The target is a BlaI/MecI/CopY family transcriptional regulator from Bacillota.

Target sequence: MEHLSNGEWTLMNALWERQPATVAQLVHALAPETGWSKHTVMTMLSRLEQKGAVSCTQGERAREYSALLARDKAAARETDSFLSKVYGGSLGLMVNSMLRAHSLSDEEVEELRALLGSAEGGGGK

Starting minibinder: MFERLSELSKEELRDEARDYLKTMGFNSIEDFLNSKDLSDETKRRIIAVFKLFMAALKEKEEEEQ

This is the structural model for those sequences.
């Protein structure tokens, strides 16, 4: 399966939160973040169908879309792709060591929380 | 698209780490850690990416000393 574009990720995230969904429901759910038109959502759904990531069935009142690609599988593939692109050499050795790590410690979680929150407190969208 | 992390500034590294989490649909580290949609194996892989970002940031901080 080909990698998802940022727009396709946005649509898949919406489906994983609430599926099955009609086009109208997806347009409504995505409007605050994207402002996408019905045409844009339909175009994205067609691309995702061609990639095998979603299916479409006839619901009682309208066509309904569901994710065929599980969130876990998509996240794992995206992460493997990122790690593969980050390179060999010293970073490759560091990545290999980190892949053998277990869960994050409380200290590591605190460091990540500070990292992710301090730079974009009120400004991030 | 993906360059070596050493080529990014501190702010770019923070932005990339935040964007990485947001792309997968998580609004915070707690959202990610508490997710029931991800297997432990997938979480470990994502954690490895975060540890890579943290290592790169520590190198940048040392260069500024």
């Amino acid at each position: 399966m080909e990698h998802l574009s940022n727009g396709e990720w946005t649509l898949m995230n919406a489906l994983w939160e609430r599926q099955p969904a009609t086009v109208a429901q997806l347009v409504h759910a995505l409007a605050p973040e994207t402002g996408w038109s019905k045409h844009t959502v339909m175009t994205m759904l067609s691309r995702l169908e061609q990639k095998g990531a979603v299916s479409c069935t006839q619901g009682e009142r309208a066509r309904e879309y569901s994710a065929l690609l599980a969130r876990d599988k998509a996240a794992a593939r995206e992460t493997d792709s990122f790690l593969s692109k980050v390179y060999g050499g010293s970073l490759g050795l560091m990545v290999n060591s980190m892949l053998r790590a277990h869960s994050l410690s409380d200290e590591e979680v605190e460091e990540l929380r500070a990292l992710l929150g301090s730079a974009e407190g009120g400004g991030g969208k | 698209m993906f360059e070596r992390l050493s080529e990014l500034s501190k702010e770019e590294l923070r932005d990339e780490a935040r964007d990485y989490l947001k792309t997968m649909g998580f609004n915070s580290i707690e959202d990610f850690l508490n997710s029931k949609d991800l297997s432990d194996e997938t979480k470990r892989r994502i954690i490895a990416v975060f540890k890579l970002f943290m290592a790169a940031l520590k190198e940048k901080e040392e260069e500024e000393q």

All structures and binding changes described here were predicted computationally, not measured.

The first trial applied M24Y+T42K+L57Y to the starting design, the initial reference. Binder Met24 lay against target Trp9 and Ala75, Thr42 hydrogen-bonded to target Asp72, and Leu57 touched target Leu115. The predicted loss was large. No reliable pose emerged, possibly because longer or bulkier side chains crowded the interface.

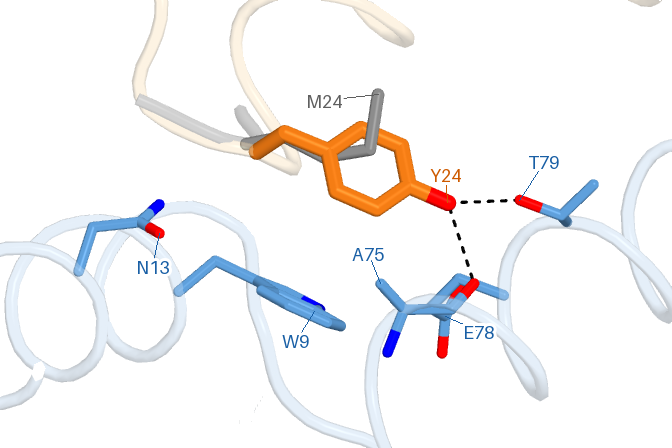
M24Y near target Trp9 and Ala75, with the old side chain gray, the new one orange and target residues blue. Each close-up shows one of several predicted models, with close polar atoms joined by dashes; some don't hold up in repeat predictions, and the text doesn't count them.

G25L+L38I altered two binder loop residues: Gly25 grazed target Asn13 and Arg71, and Leu38 rested on target Arg71 and Asp72. The variant ranked far lower. Its placement was uncertain; the loops may have needed glycine's flexibility or leucine's shape.

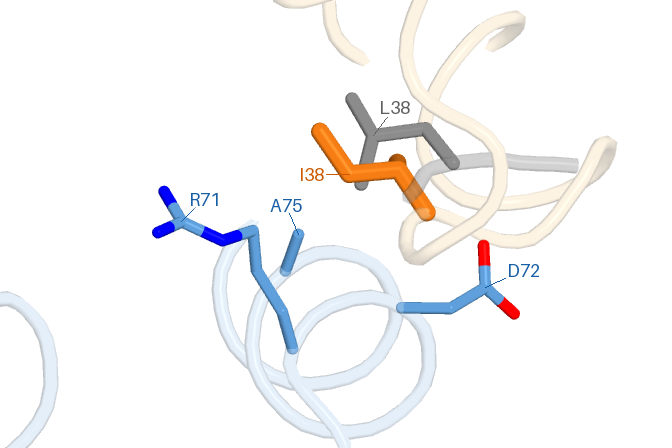
L38I, overlaid on the earlier pose, with target Arg71 and Asp72.

V49P+F50Y changed the third helix, where Val49 met target Phe82 and Leu83, and Phe50 met target Leu112. A large predicted loss followed. No convincing complex formed, perhaps because proline disrupts helices or because tyrosine's hydroxyl suited the nonpolar site poorly.

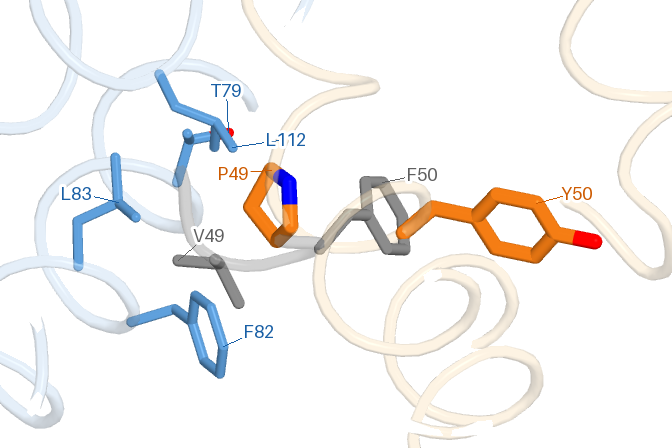
V49P+F50Y with target Phe82, Leu83 and Leu112.

R4W+R14L replaced Arg4, which had no stable target contact, and Arg14, which lay on target Leu115. The ranking was essentially unchanged. Trp4 reached target Phe82, Lys85 and Val86, and Leu14 still met target Leu115, but binder Leu57 left that residue, possibly offsetting the added packing.

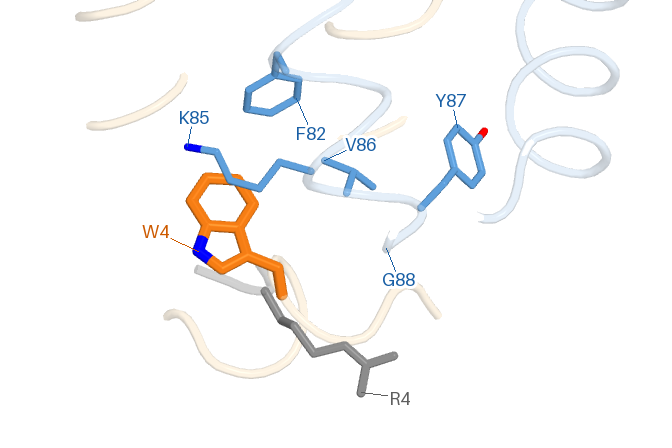
R4W with target Phe82, Lys85 and Val86.

In T23K+F53A, the outgoing Thr23 touched target Trp9 and Asn13, and Phe53 touched target Phe82. This design ranked higher and became the reference. The pose shifted, and Lys23 kept both contacts while adding a salt bridge to target Glu78. That charge pairing plausibly outweighed Ala53's lack of a stable contact.

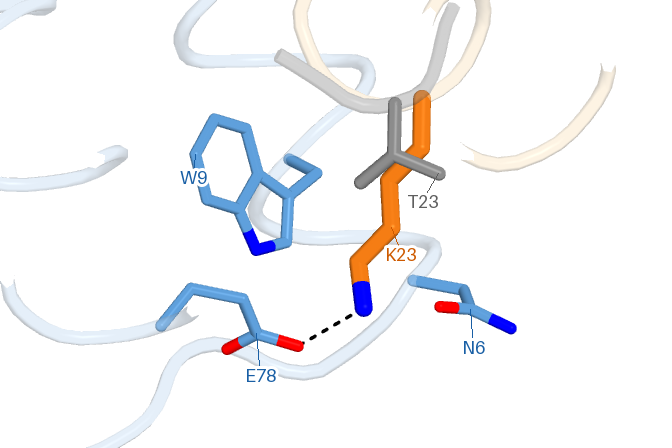
T23K with target Asn6, Trp9 and Glu78.

R14Q+E30P exchanged Arg14, now hydrogen-bonded to the backbone of target Leu115, and Glu30, salt-bridged to target Arg113. The predicted loss was large. Both bonds vanished and the binder moved; proline may also have strained the second helix.

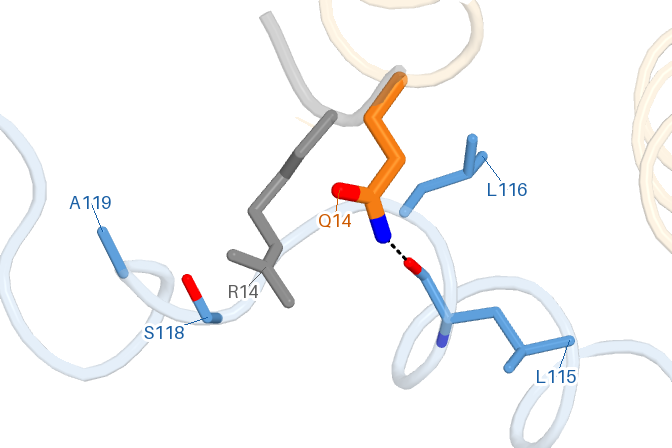
R14Q with target Leu115 and Ala119.

M1S+R45K involved Met1, which brushed target Phe82, and Arg45, which paired with target Asp80 and touched target Thr79 and Leu99. A predicted gain made this the reference. Ser1 had no lasting contact, while Lys45 kept the salt bridge and binder Ala48 took over target Leu99. These small differences did not clearly explain the gain.

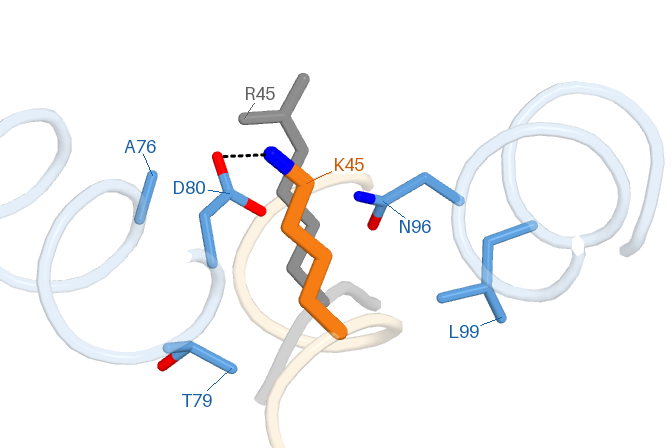
R45K with target Thr79, Asp80 and Leu99.

F50L+M54K addressed two third-helix residues: Phe50, against target Leu112 and Leu116, and Met54, against target Leu115. The prediction hardly moved, and the reference stayed. Leu50 gave up target Leu116 while Lys54 formed a salt bridge with target Glu111, so the effects may have cancelled.

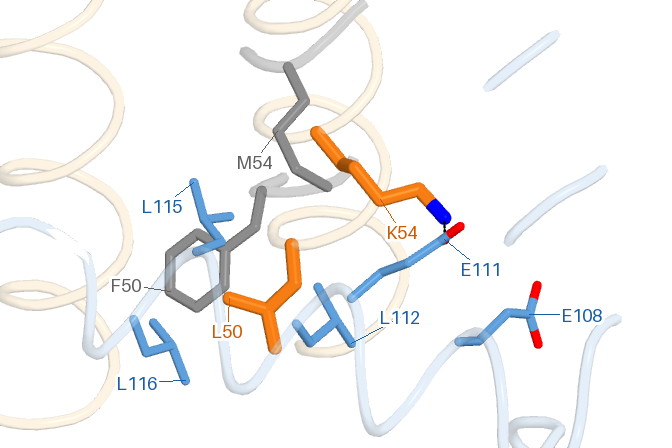
F50L+M54K with target Glu111, Leu112, Leu115 and Leu116.

Next came R18Y+D37L+L38F. Arg18 bonded to the backbone of target Leu116, Asp37 paired with target Arg71, and Leu38 lay on target Arg71 and Asp72. The variant ranked lower. In a shifted pose, Tyr18 met target Ala119, Leu37 stayed by target Arg71, and Phe38 reached target Thr79. This packing apparently could not replace two polar bonds.

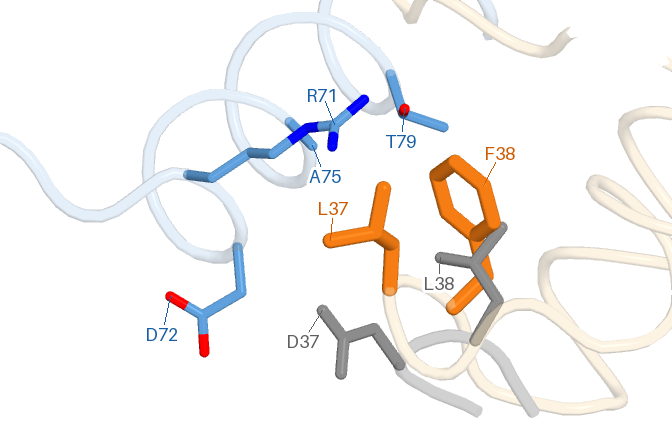
D37L+L38F with target Arg71, Asp72 and Thr79, the old binder overlaid on the new pose.

Y20F+M24N edited the first helix, where Tyr20 hydrogen-bonded to target Thr79 and Met24 nestled against target Trp9, Ala75 and Glu78. The result was a large predicted loss. The binder could not be placed reliably, and either the missing hydroxyl or the shorter, polar Asn24 could have been responsible.

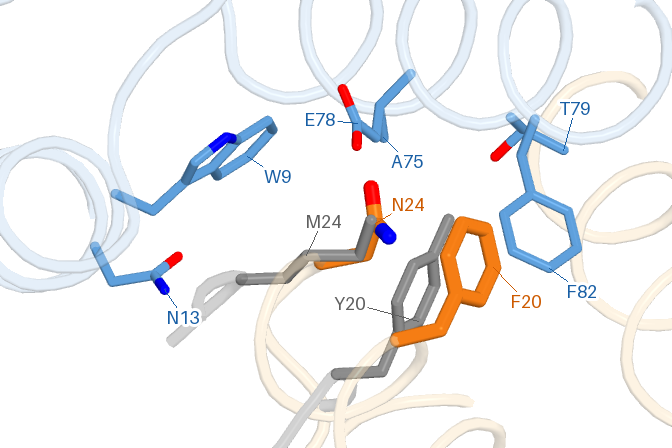
Y20F+M24N with target Trp9, Ala75, Glu78 and Thr79.

A53F reversed an earlier edit, replacing an alanine that only skimmed target Tyr87. It ranked higher and was carried forward. Phe53 again lay against target Phe82, probably supplying useful aromatic packing. This single edit also suggested that T23K had driven the gain of T23K+F53A.

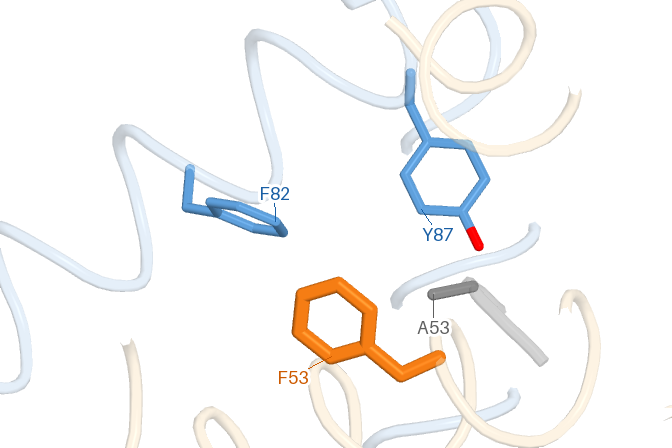
A53F with target Phe82 and Tyr87.

V49Y+K51M+L57I replaced Val49, on target Phe82 and Leu83; Lys51, salt-bridged to target Glu108; and Leu57, on target Leu115. The trio brought a predicted gain and became the reference. Tyr49 kept target Phe82, Ile57 only grazed target Leu115, and Met51 spread over target Met94, Glu108 and Leu112. Wider nonpolar packing may have outweighed the salt bridge, though no edit was tested alone.

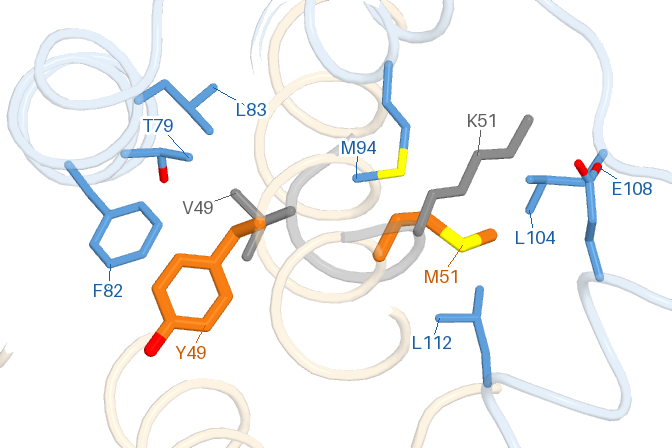
V49Y+K51M with target Phe82, Met94, Glu108 and Leu112.

E30F+L52R concerned Glu30, the partner of target Arg113, and Leu52, seated among target Phe82, Val86, Leu91, Met94 and Val95. The design ranked far lower. Phe30 found no steady partner, and Arg52 traded its packing for a hydrogen bond to target Tyr87. Both the broken salt bridge and a charge at a hydrophobic pocket were likely costs.

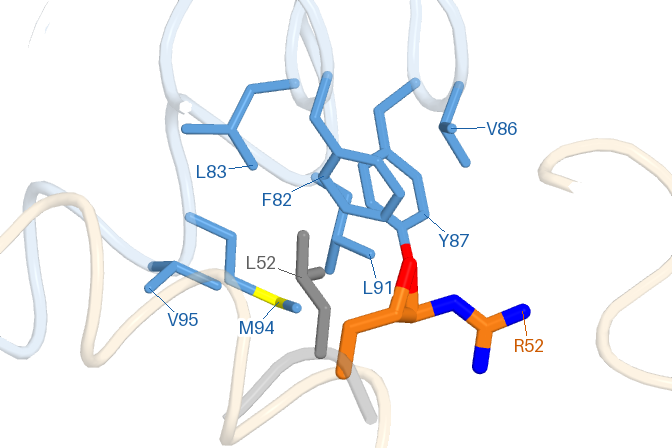
L52R with target Phe82, Val86, Tyr87, Leu91, Met94 and Val95.

In R18T+R44I, the old Arg18 bonded to the backbone of target Leu115 and lay on target Leu116, while Arg44 touched target Ala101. A loss was predicted. Ile44 picked up target Leu99, His102 and Ser103, but Thr18 seemed too short to keep arginine's interactions.

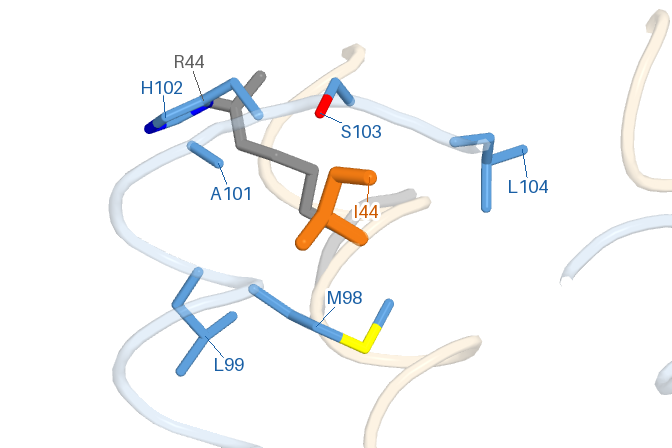
R44I with target Leu99, Ala101, His102 and Ser103.

K22R+F50L+L52F changed Lys22, marginally near target Asn13 and Glu33, along with Phe50 on target Leu112 and Leu116, and Leu52 in its pocket. It ranked below the reference. Arg22 stayed peripheral, Leu50 lost target Leu116, and Phe52 lost target Met94 and Val95, suggesting a poorer hydrophobic fit.

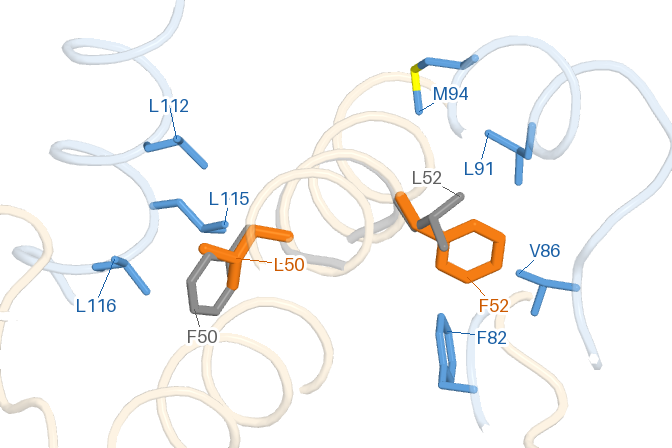
F50L+L52F with target Phe82, Met94, Leu112 and Leu116.

K23R+R44L substituted Lys23, which engaged target Asn6, Trp9, Asn13 and Glu78, and Arg44, beside target Ala101. The outcome was a predicted loss. Arg23 kept the polar bonds but no longer packed against target Glu78, and Leu44 moved to target Leu99. Farther away, binder Arg18 lost its backbone bond to the target, but the cause of the drop remained unclear.

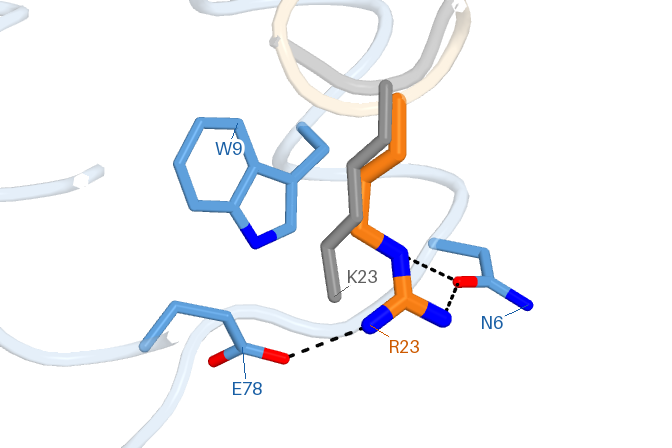
K23R with target Asn6, Trp9 and Glu78.

R44A+F50L shortened Arg44, next to target Ala101, and Phe50, on target Leu112 and Leu116. This variant ranked lower. Ala44 only brushed target Asn96 and Leu99, Leu50 scarcely reached target Leu112, and binder Arg18 lost its contacts. The smaller side chains probably left the interface underpacked.

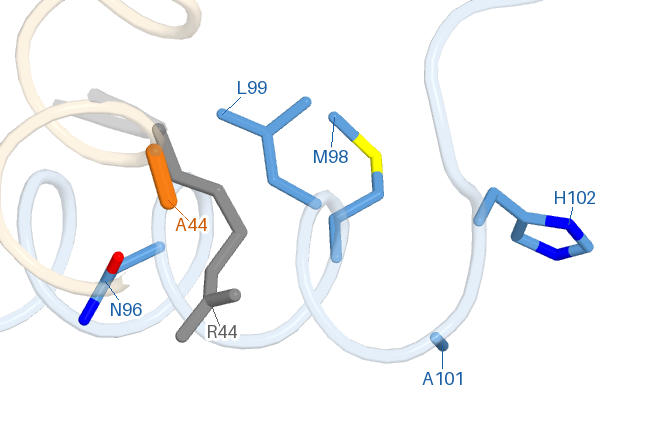
R44A with target Asn96, Leu99 and Ala101.

The best design carried M1S+T23K+R45K+V49Y+K51M+L57I, with Phe53 restored. It ranked far higher than the start, and its interface was predicted with confidence.

Final sequence: SFERLSELSKEELRDEARDYLKKMGFNSIEDFLNSKDLSDETKRKIIAYFMLFMAAIKEKEEEEQ

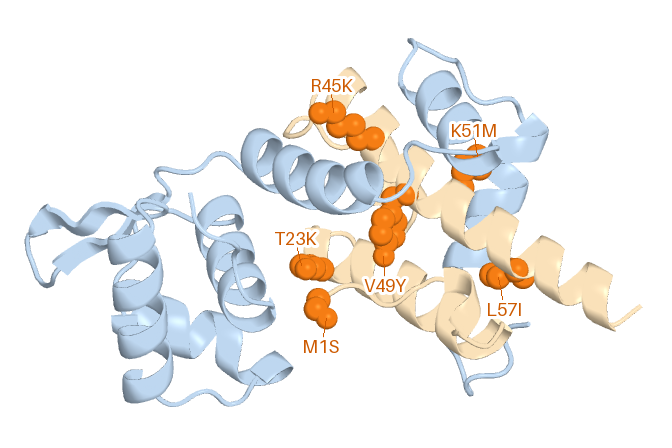
The final complex, target pale blue and binder pale orange, with side chains that differ from the start as orange spheres.

For this target, the predictions favor a hydrophobic third helix: leucine at binder position 52 for the pocket around target Val86, Leu91 and Val95, aromatics at 49 and 53 for target Phe82, phenylalanine at 50 for target Leu112 and Leu116, and methionine at 51 for target Met94. Only Phe53 was tested alone, so the other preferences are less certain.

Around this core they favor matched charges, pairing binder Lys23, Glu30, Asp37 and Lys45 with target Glu78, Arg113, Arg71 and Asp80, respectively. They also favor keeping binder Arg18, Tyr20 and Thr42 for hydrogen bonds to target Leu115, Thr79 and Asp72, binder Met24 against target Trp9, and binder Arg44 by target Ala101. Changes to avoid, judging by the predicted losses, are proline in the helices, charge or extra bulk at position 52, shorter side chains at 18 and 44, and reshaped loops at 25, 37 and 38.